The target was the YokE-like PH domain-containing protein from Amycolatopsis.

Target sequence: MPMPANARERCREFLEDGEVIQYLIPGISLYVDGVRTRAAFFIVVTDRAITVLYGGRFRRYSPKAVYDRVSRRTEIGPVEVHPSLGPVLSFARLHLEIDEEYVSAVRAANLEGAHDLPPDPLPDL

Starting minibinder sequence: NKRRASWSKRYQDFYLIASDFFAGFLEDGTASKEELKEFRTNFMKNHQLPEEVVRDAEEEFKSL

In silico complex, binder last:
């Protein structure tokens, strides 16, 4: 799905003050909690966490509620290319259709999340 | 509703989400009563919600 107008600013309303959005990935669900249904979701990757926002079921998609919030280090995916649907992302009990242009953002978010550890770290990150 | 106003923000958010899903199921007309019951049970369990949050959302759509 295309990015709704003002989506980035509206997503910030659900984040902490000063939280920095690194990637924003919109998608339309195939399944929510194992039930086949279509709804918009926003995966918001920040400097602090990955926040999944529910975006509505009807035509005016906009961030409406926090669906989940997990560690920034959580892997997003896998992404599987479906012949008829294109890229499908698995995350947070969701299966989301995402536009091809967001596949690189998913990969970048995962790579950067894995590299947040210091070169010789204590294992508390 | 005054009772819902006393819920945590998280419960209010999930009430909104559940209400939208029940409204969509009614509009689509394709979900059986058993599928709606299964959805309620799974949604409540998966998100660790008290039954009243999901039940109230379901009852709102039935009153329409």
């Amino acid at each position: 799905m295309p990015m709704p107008a003002n989506a980035r600013e509206r997503c910030r309303e659900f984040l902490e003050d000063g939280e920095v959005i690194q990637y924003l990935i919109p998608g339309i669900s195939l399944y929510v909690d194992g039930v086949r249904t279509r709804a918009a979701f926003f995966i918001v990757v920040t400097d602090r966490a990955i926040t999944v926002l529910y975006g509505g079921r009807f035509r005016r998609y906009s961030p409406k509620a926090v669906y989940d919030r997990v560690s920034r280090r959580t892997e997003i995916g896998p992404v599987e290319v479906h012949p008829s649907l294109g890229p499908v992302l698995s995350f947070a009990r969701l299966h989301l259709e995402i536009d091809e242009e967001y596949v690189s953002a998913v990969r970048a978010a995962n790579l950067e999340g894995a590299h947040d550890l210091p070169p010789d770290p204590l294992p508390d990150l | 509703n005054k009772r819902r106003a006393s819920w945590s923000k998280r419960y209010q958010d999930f009430y909104l989400i559940a209400s939208d899903f029940f409204a969509g199921f009614l509009e689509d007309g394709t979900a059986s009563k058993e599928e709606l019951k299964e959805f309620r049970t799974n949604f409540m369990k998966n998100h660790q919600l008290p039954e009243e949050v999901v039940r109230d959302a379901e009852e709102e759509f039935k009153s329409l």

All structures and outcomes here were predicted by computation, and none was confirmed by experiment.

## Design 1: D13S and F14L

The binder's D13 lay against target A65 and hydrogen-bonded to the V66 backbone, while its F14 rested on target Y67. Set against the start, the D13S and F14L variant was about equal in predicted binding and was not kept. S13 only grazed A65 and V66, L14 still met Y67, and binder F21 gained target F41. Neither original side chain seemed indispensable.

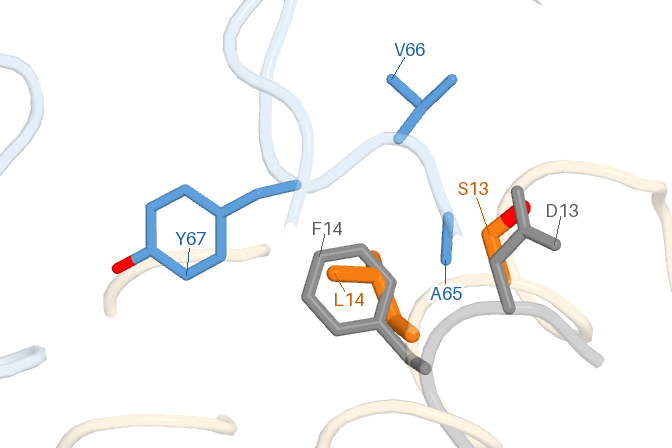
D13S and F14L beside target A65, V66 and Y67, with old side chains gray, new ones orange and target residues blue. The close-ups each come from a single predicted structure, whose polar contacts are dashed; the discussion ignores those that don't recur across predictions.

## Design 2: A23E and F43H

Binder A23 had no steady target contact, and F43 only brushed target D33 and Y67. After A23E and F43H, the binder was predicted to bind far more loosely. It could not be placed confidently on the target, so contacts could not explain the loss.

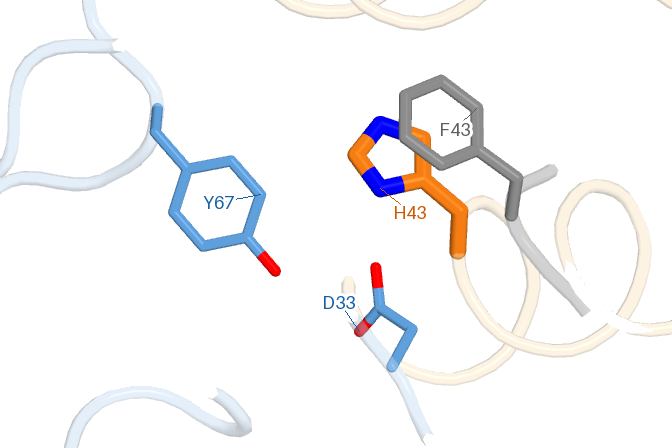
F43H near target D33 and Y67.

## Design 3: F39L

The binder's F39, in helix 3, leaned on target V35. Predicted binding with F39L worsened. No reliable pose emerged, but leucine may have been too small to fill the ring's space beside that valine.

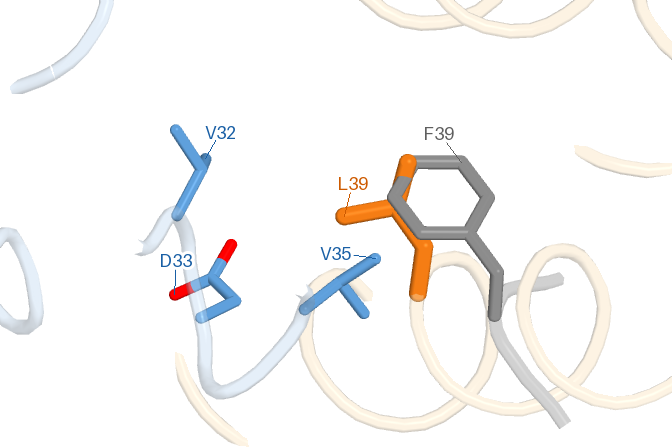
F39L with target V32, D33 and V35.

## Design 4: F14L and F21L

Binder F14 touched target Y67, and F21 sat among target V32, A39, Y54 and R57. With leucine at both positions, modelled binding improved, making this the best design so far.

L14 kept Y67, while L21 kept only Y54 and R57. Target R57 gained a salt bridge to binder E27 and a backbone hydrogen bond with binder D20, and binder D13 settled against target V66. A smaller residue at 21 may have let helix 2 seat better, although F21L was never tested alone.

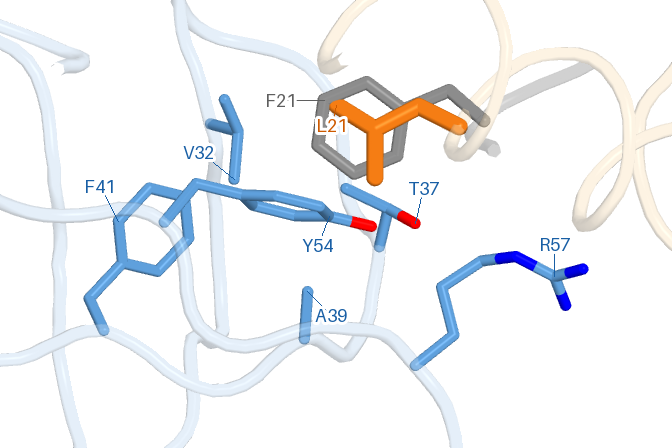
F21L among target V32, A39, Y54 and R57.

## Design 5: L21V and G24Q

Binder L21 met target Y54 and R57, and G24 skimmed R57. With L21V and G24Q, the binder was expected to hold the target more loosely than the best design so far. V21 touched target V32, T37 and Y54, Q24 hardly reached R57, and the E27 salt bridge disappeared. Weaker engagement of R57 may have outweighed new contacts from binder F43 and H47.

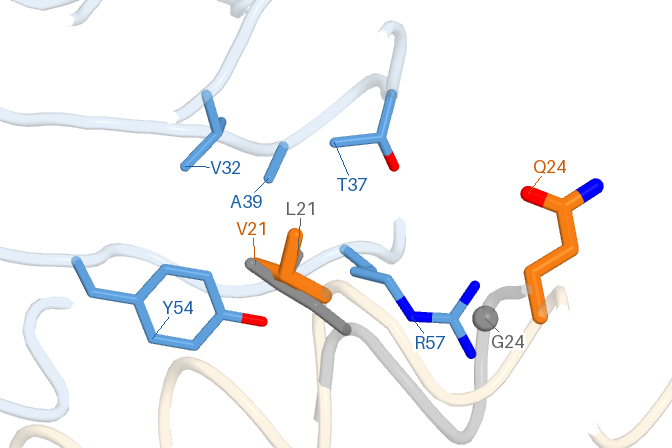
L21V and G24Q near target V32, T37, Y54 and R57.

## Design 6: I17W

The binder's I17 nestled between target Y54, A65 and Y67. Compared with design 4, the I17W variant was far inferior in predicted binding. Its placement was uncertain, and tryptophan was probably too bulky for the space between the tyrosines.

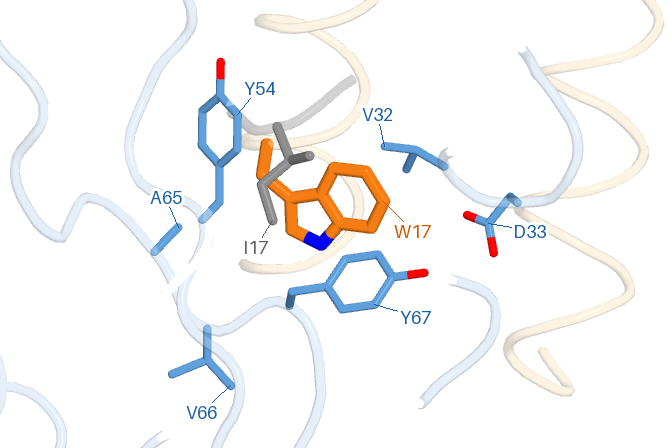
I17W among target Y54, A65 and Y67.

## Design 7: A23D and F25P

Binder A23 now grazed target R57, and F25 covered target V35 and T37. After A23D and F25P, the binder was predicted to bind more loosely. Neither new residue held a steady contact, and the E27 salt bridge was among the losses elsewhere. Proline removed a hydrophobic ring and may have distorted helix 2, though the aspartate could also have contributed.

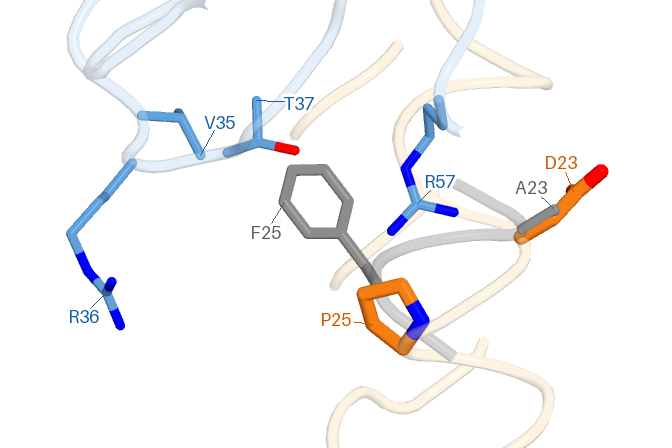
A23D and F25P with target V35, T37 and R57.

## Design 8: E38D and F39D

Binder E38 and F39 both rested on target V35. Computed binding with aspartate at both positions worsened. D39 still reached V35 but D38 did not, and binder N42 and N46 lost their hydrogen bonds to target D33. Two short acidic side chains probably made poor neighbors for a valine with an aspartate nearby.

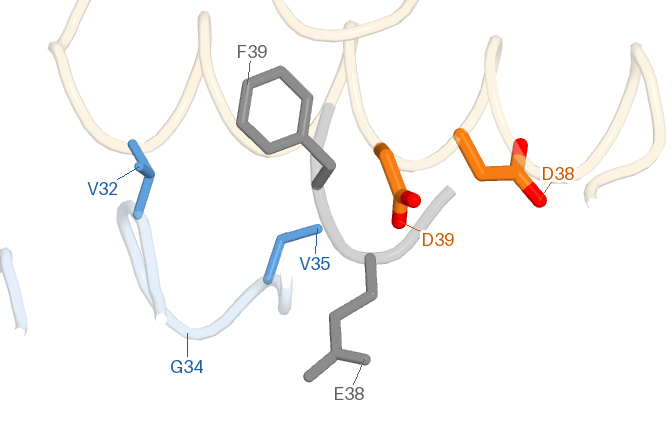
E38D and F39D beside target V32, G34 and V35.

## Design 9: N46Y and H47Y

Binder N46 and H47 each hydrogen-bonded to target D33, and touched target R93 and Y67 respectively. With both swapped for tyrosine, predicted binding deteriorated. Y46 stayed on R93 and Y47 hydrogen-bonded to Y67, but neither bonded to D33. That carboxylate seemed better served by compact donors.

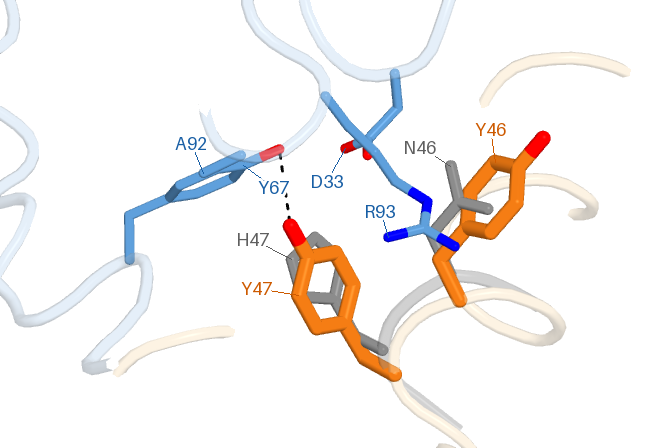
N46Y and H47Y near target D33, Y67 and R93.

## Design 10: F43R

The binder's F43 made only glancing contact with target D33 and Y67. With F43R alone, the binder was expected to hold the target far more loosely. R43 merely brushed D33, binder D13 lost its hydrogen bond to target V66, and binder E38 left target V35. Together with design 2, this suggested that the phenylalanine supported the binder's own packing behind the interface.

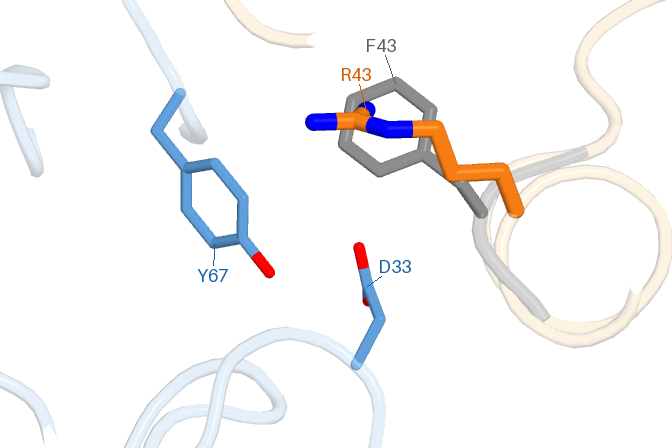
F43R beside target D33 and Y67.

## Design 11: I17F and E38M

Binder I17 contacted target Y54, A65 and Y67, while E38 lay on target V35. Against the best design so far, the I17F and E38M variant was much inferior in modelled binding. It gave no trustworthy pose. Crowding by a ring at 17 would fit design 6, but the two swaps were not separated.

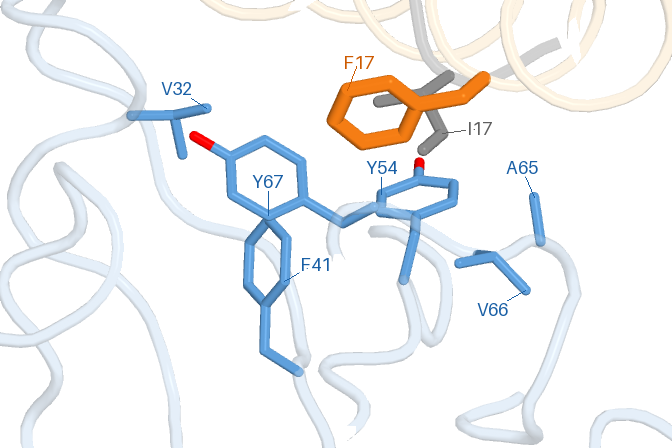
I17F among target F41, Y54, A65 and Y67.

## Design 12: D13L and G24L

Binder D13 touched target A65 and bonded to the V66 backbone, and G24 lay at the edge of target R57. After D13L and G24L, the binder was predicted to bind far more weakly. Its position on the target was unresolved. Leucine could not make D13's side-chain hydrogen bond, and added bulk at 24 may also have hurt.

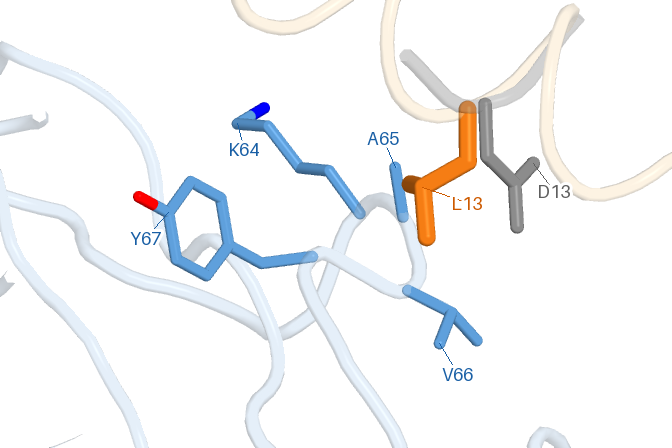
D13L, laid onto the earlier design's pose, beside target K64, A65, V66 and Y67.

## Design 13: E38H

The binder's E38 leaned against target V35. Predicted binding with E38H held about level, so design 4 remained the best design so far. H38 scarcely met V35, suggesting that this contact mattered little by itself.

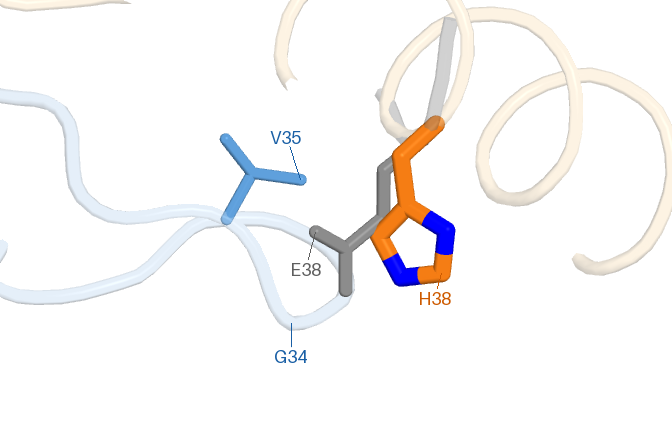
E38H next to target G34 and V35.

## Design 14: D13L and I17L

Binder D13 engaged target A65 and V66, one helical turn from I17 on target Y54, A65 and Y67. With leucine at both positions, computed binding deteriorated sharply. No dependable pose was found. D13L had now featured in two large losses, though never alone, and leucine's different branching may also have fitted poorly at 17.

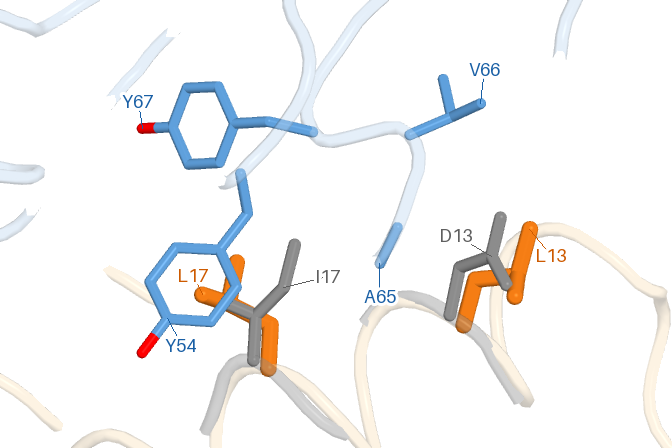
D13L and I17L with target Y54, A65, V66 and Y67.

## Design 15: I17T and E38L

Binder I17 spanned target Y54, A65 and Y67, and E38 touched target V35. With I17T and E38L, the binder was expected to grip the target less tightly. T17 kept both tyrosines but lost A65, and L38 had no lasting contact. The smaller, more polar threonine may have underfilled the site, though its effect was not isolated.

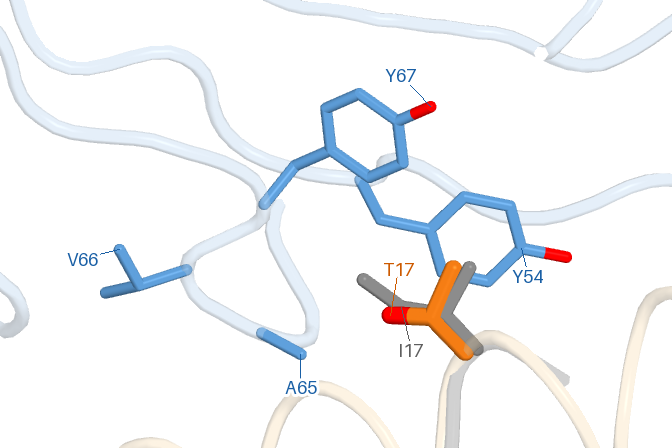
I17T among target Y54, A65, V66 and Y67.

## Design 16: L14M and E38R

Binder L14 rested on target Y67, and E38 on target V35. Set against design 4, the L14M and E38R variant was superior in predicted binding, and both swaps were carried forward. M14 and R38 kept the same partners, so contacts did not explain the gain. Flexible methionine may have fitted the tyrosine better, or arginine's charge may have suited the region around target D33.

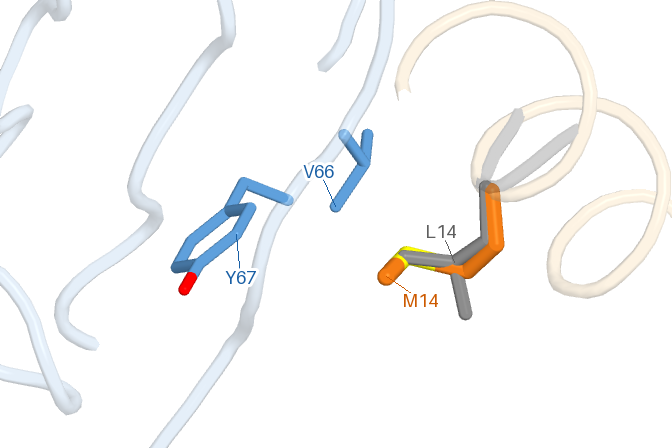
L14M beside target V66 and Y67.

## Design 17: F61A

The binder's F61, in helix 4, had no steady contact with the target. After F61A, the binder was predicted to bind more tightly than design 16, and the swap was kept. A61 also stayed clear of the target, but binder N46 gained a hydrogen bond to target R93. The effect was presumably indirect, perhaps a shift in how the helices packed.

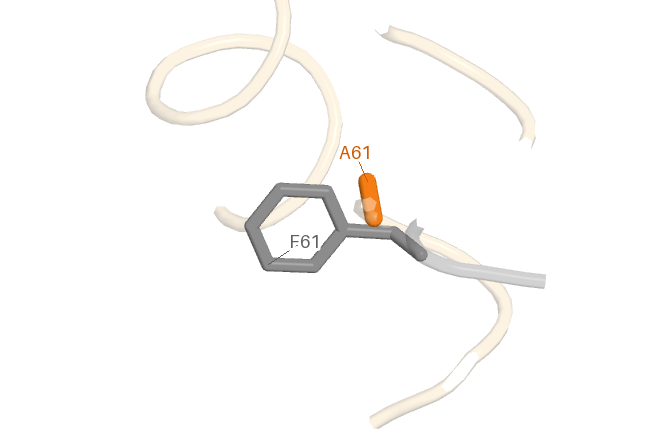
F61A, with no target residue close enough to be drawn.

## The best design and what the predictions favored

Design 17 was the best overall. It carried F14M, F21L, E38R and F61A relative to the start, and its predicted binding was far better, with a confidently modelled interface.

Final sequence: NKRRASWSKRYQDMYLIASDLFAGFLEDGTASKEELKRFRTNFMKNHQLPEEVVRDAEEEAKSL

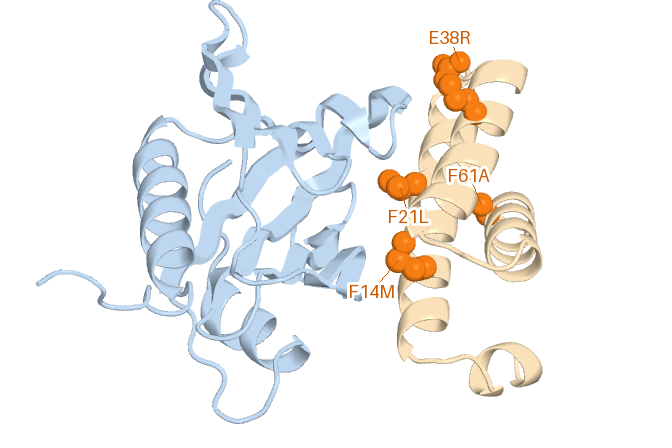
The final complex, with the target pale blue, the binder pale orange and side chains that differ from the start as orange spheres.

On binder helix 2, the predictions favored moderately sized hydrophobic side chains against the target's tyrosines: M14 on Y67, L16 and L21 on Y54, and I17 between both and A65. Polar binder residues flanked them, with D13 bonding to the target's V66 backbone, D20 to Y54, and D20 and E27 forming salt bridges with R57.

Target V35 was best covered by the binder's F25 and F39 rings, alongside R38 at a more tolerant position. Target D33 was matched by compact hydrogen-bond donors at binder N42, N46 and H47. Behind the interface, the predictions favored phenylalanine at 43 and alanine at 61.

The clearest swaps to avoid were I17W, F39L and F43R, each of which weakened predicted binding alone. Every other replacement of I17 also lost ground, as did designs with leucine at 13, larger residues at 24, acids at 23 or 39, proline at 25, or tyrosines at 46 and 47, though these cautions rested on paired swaps.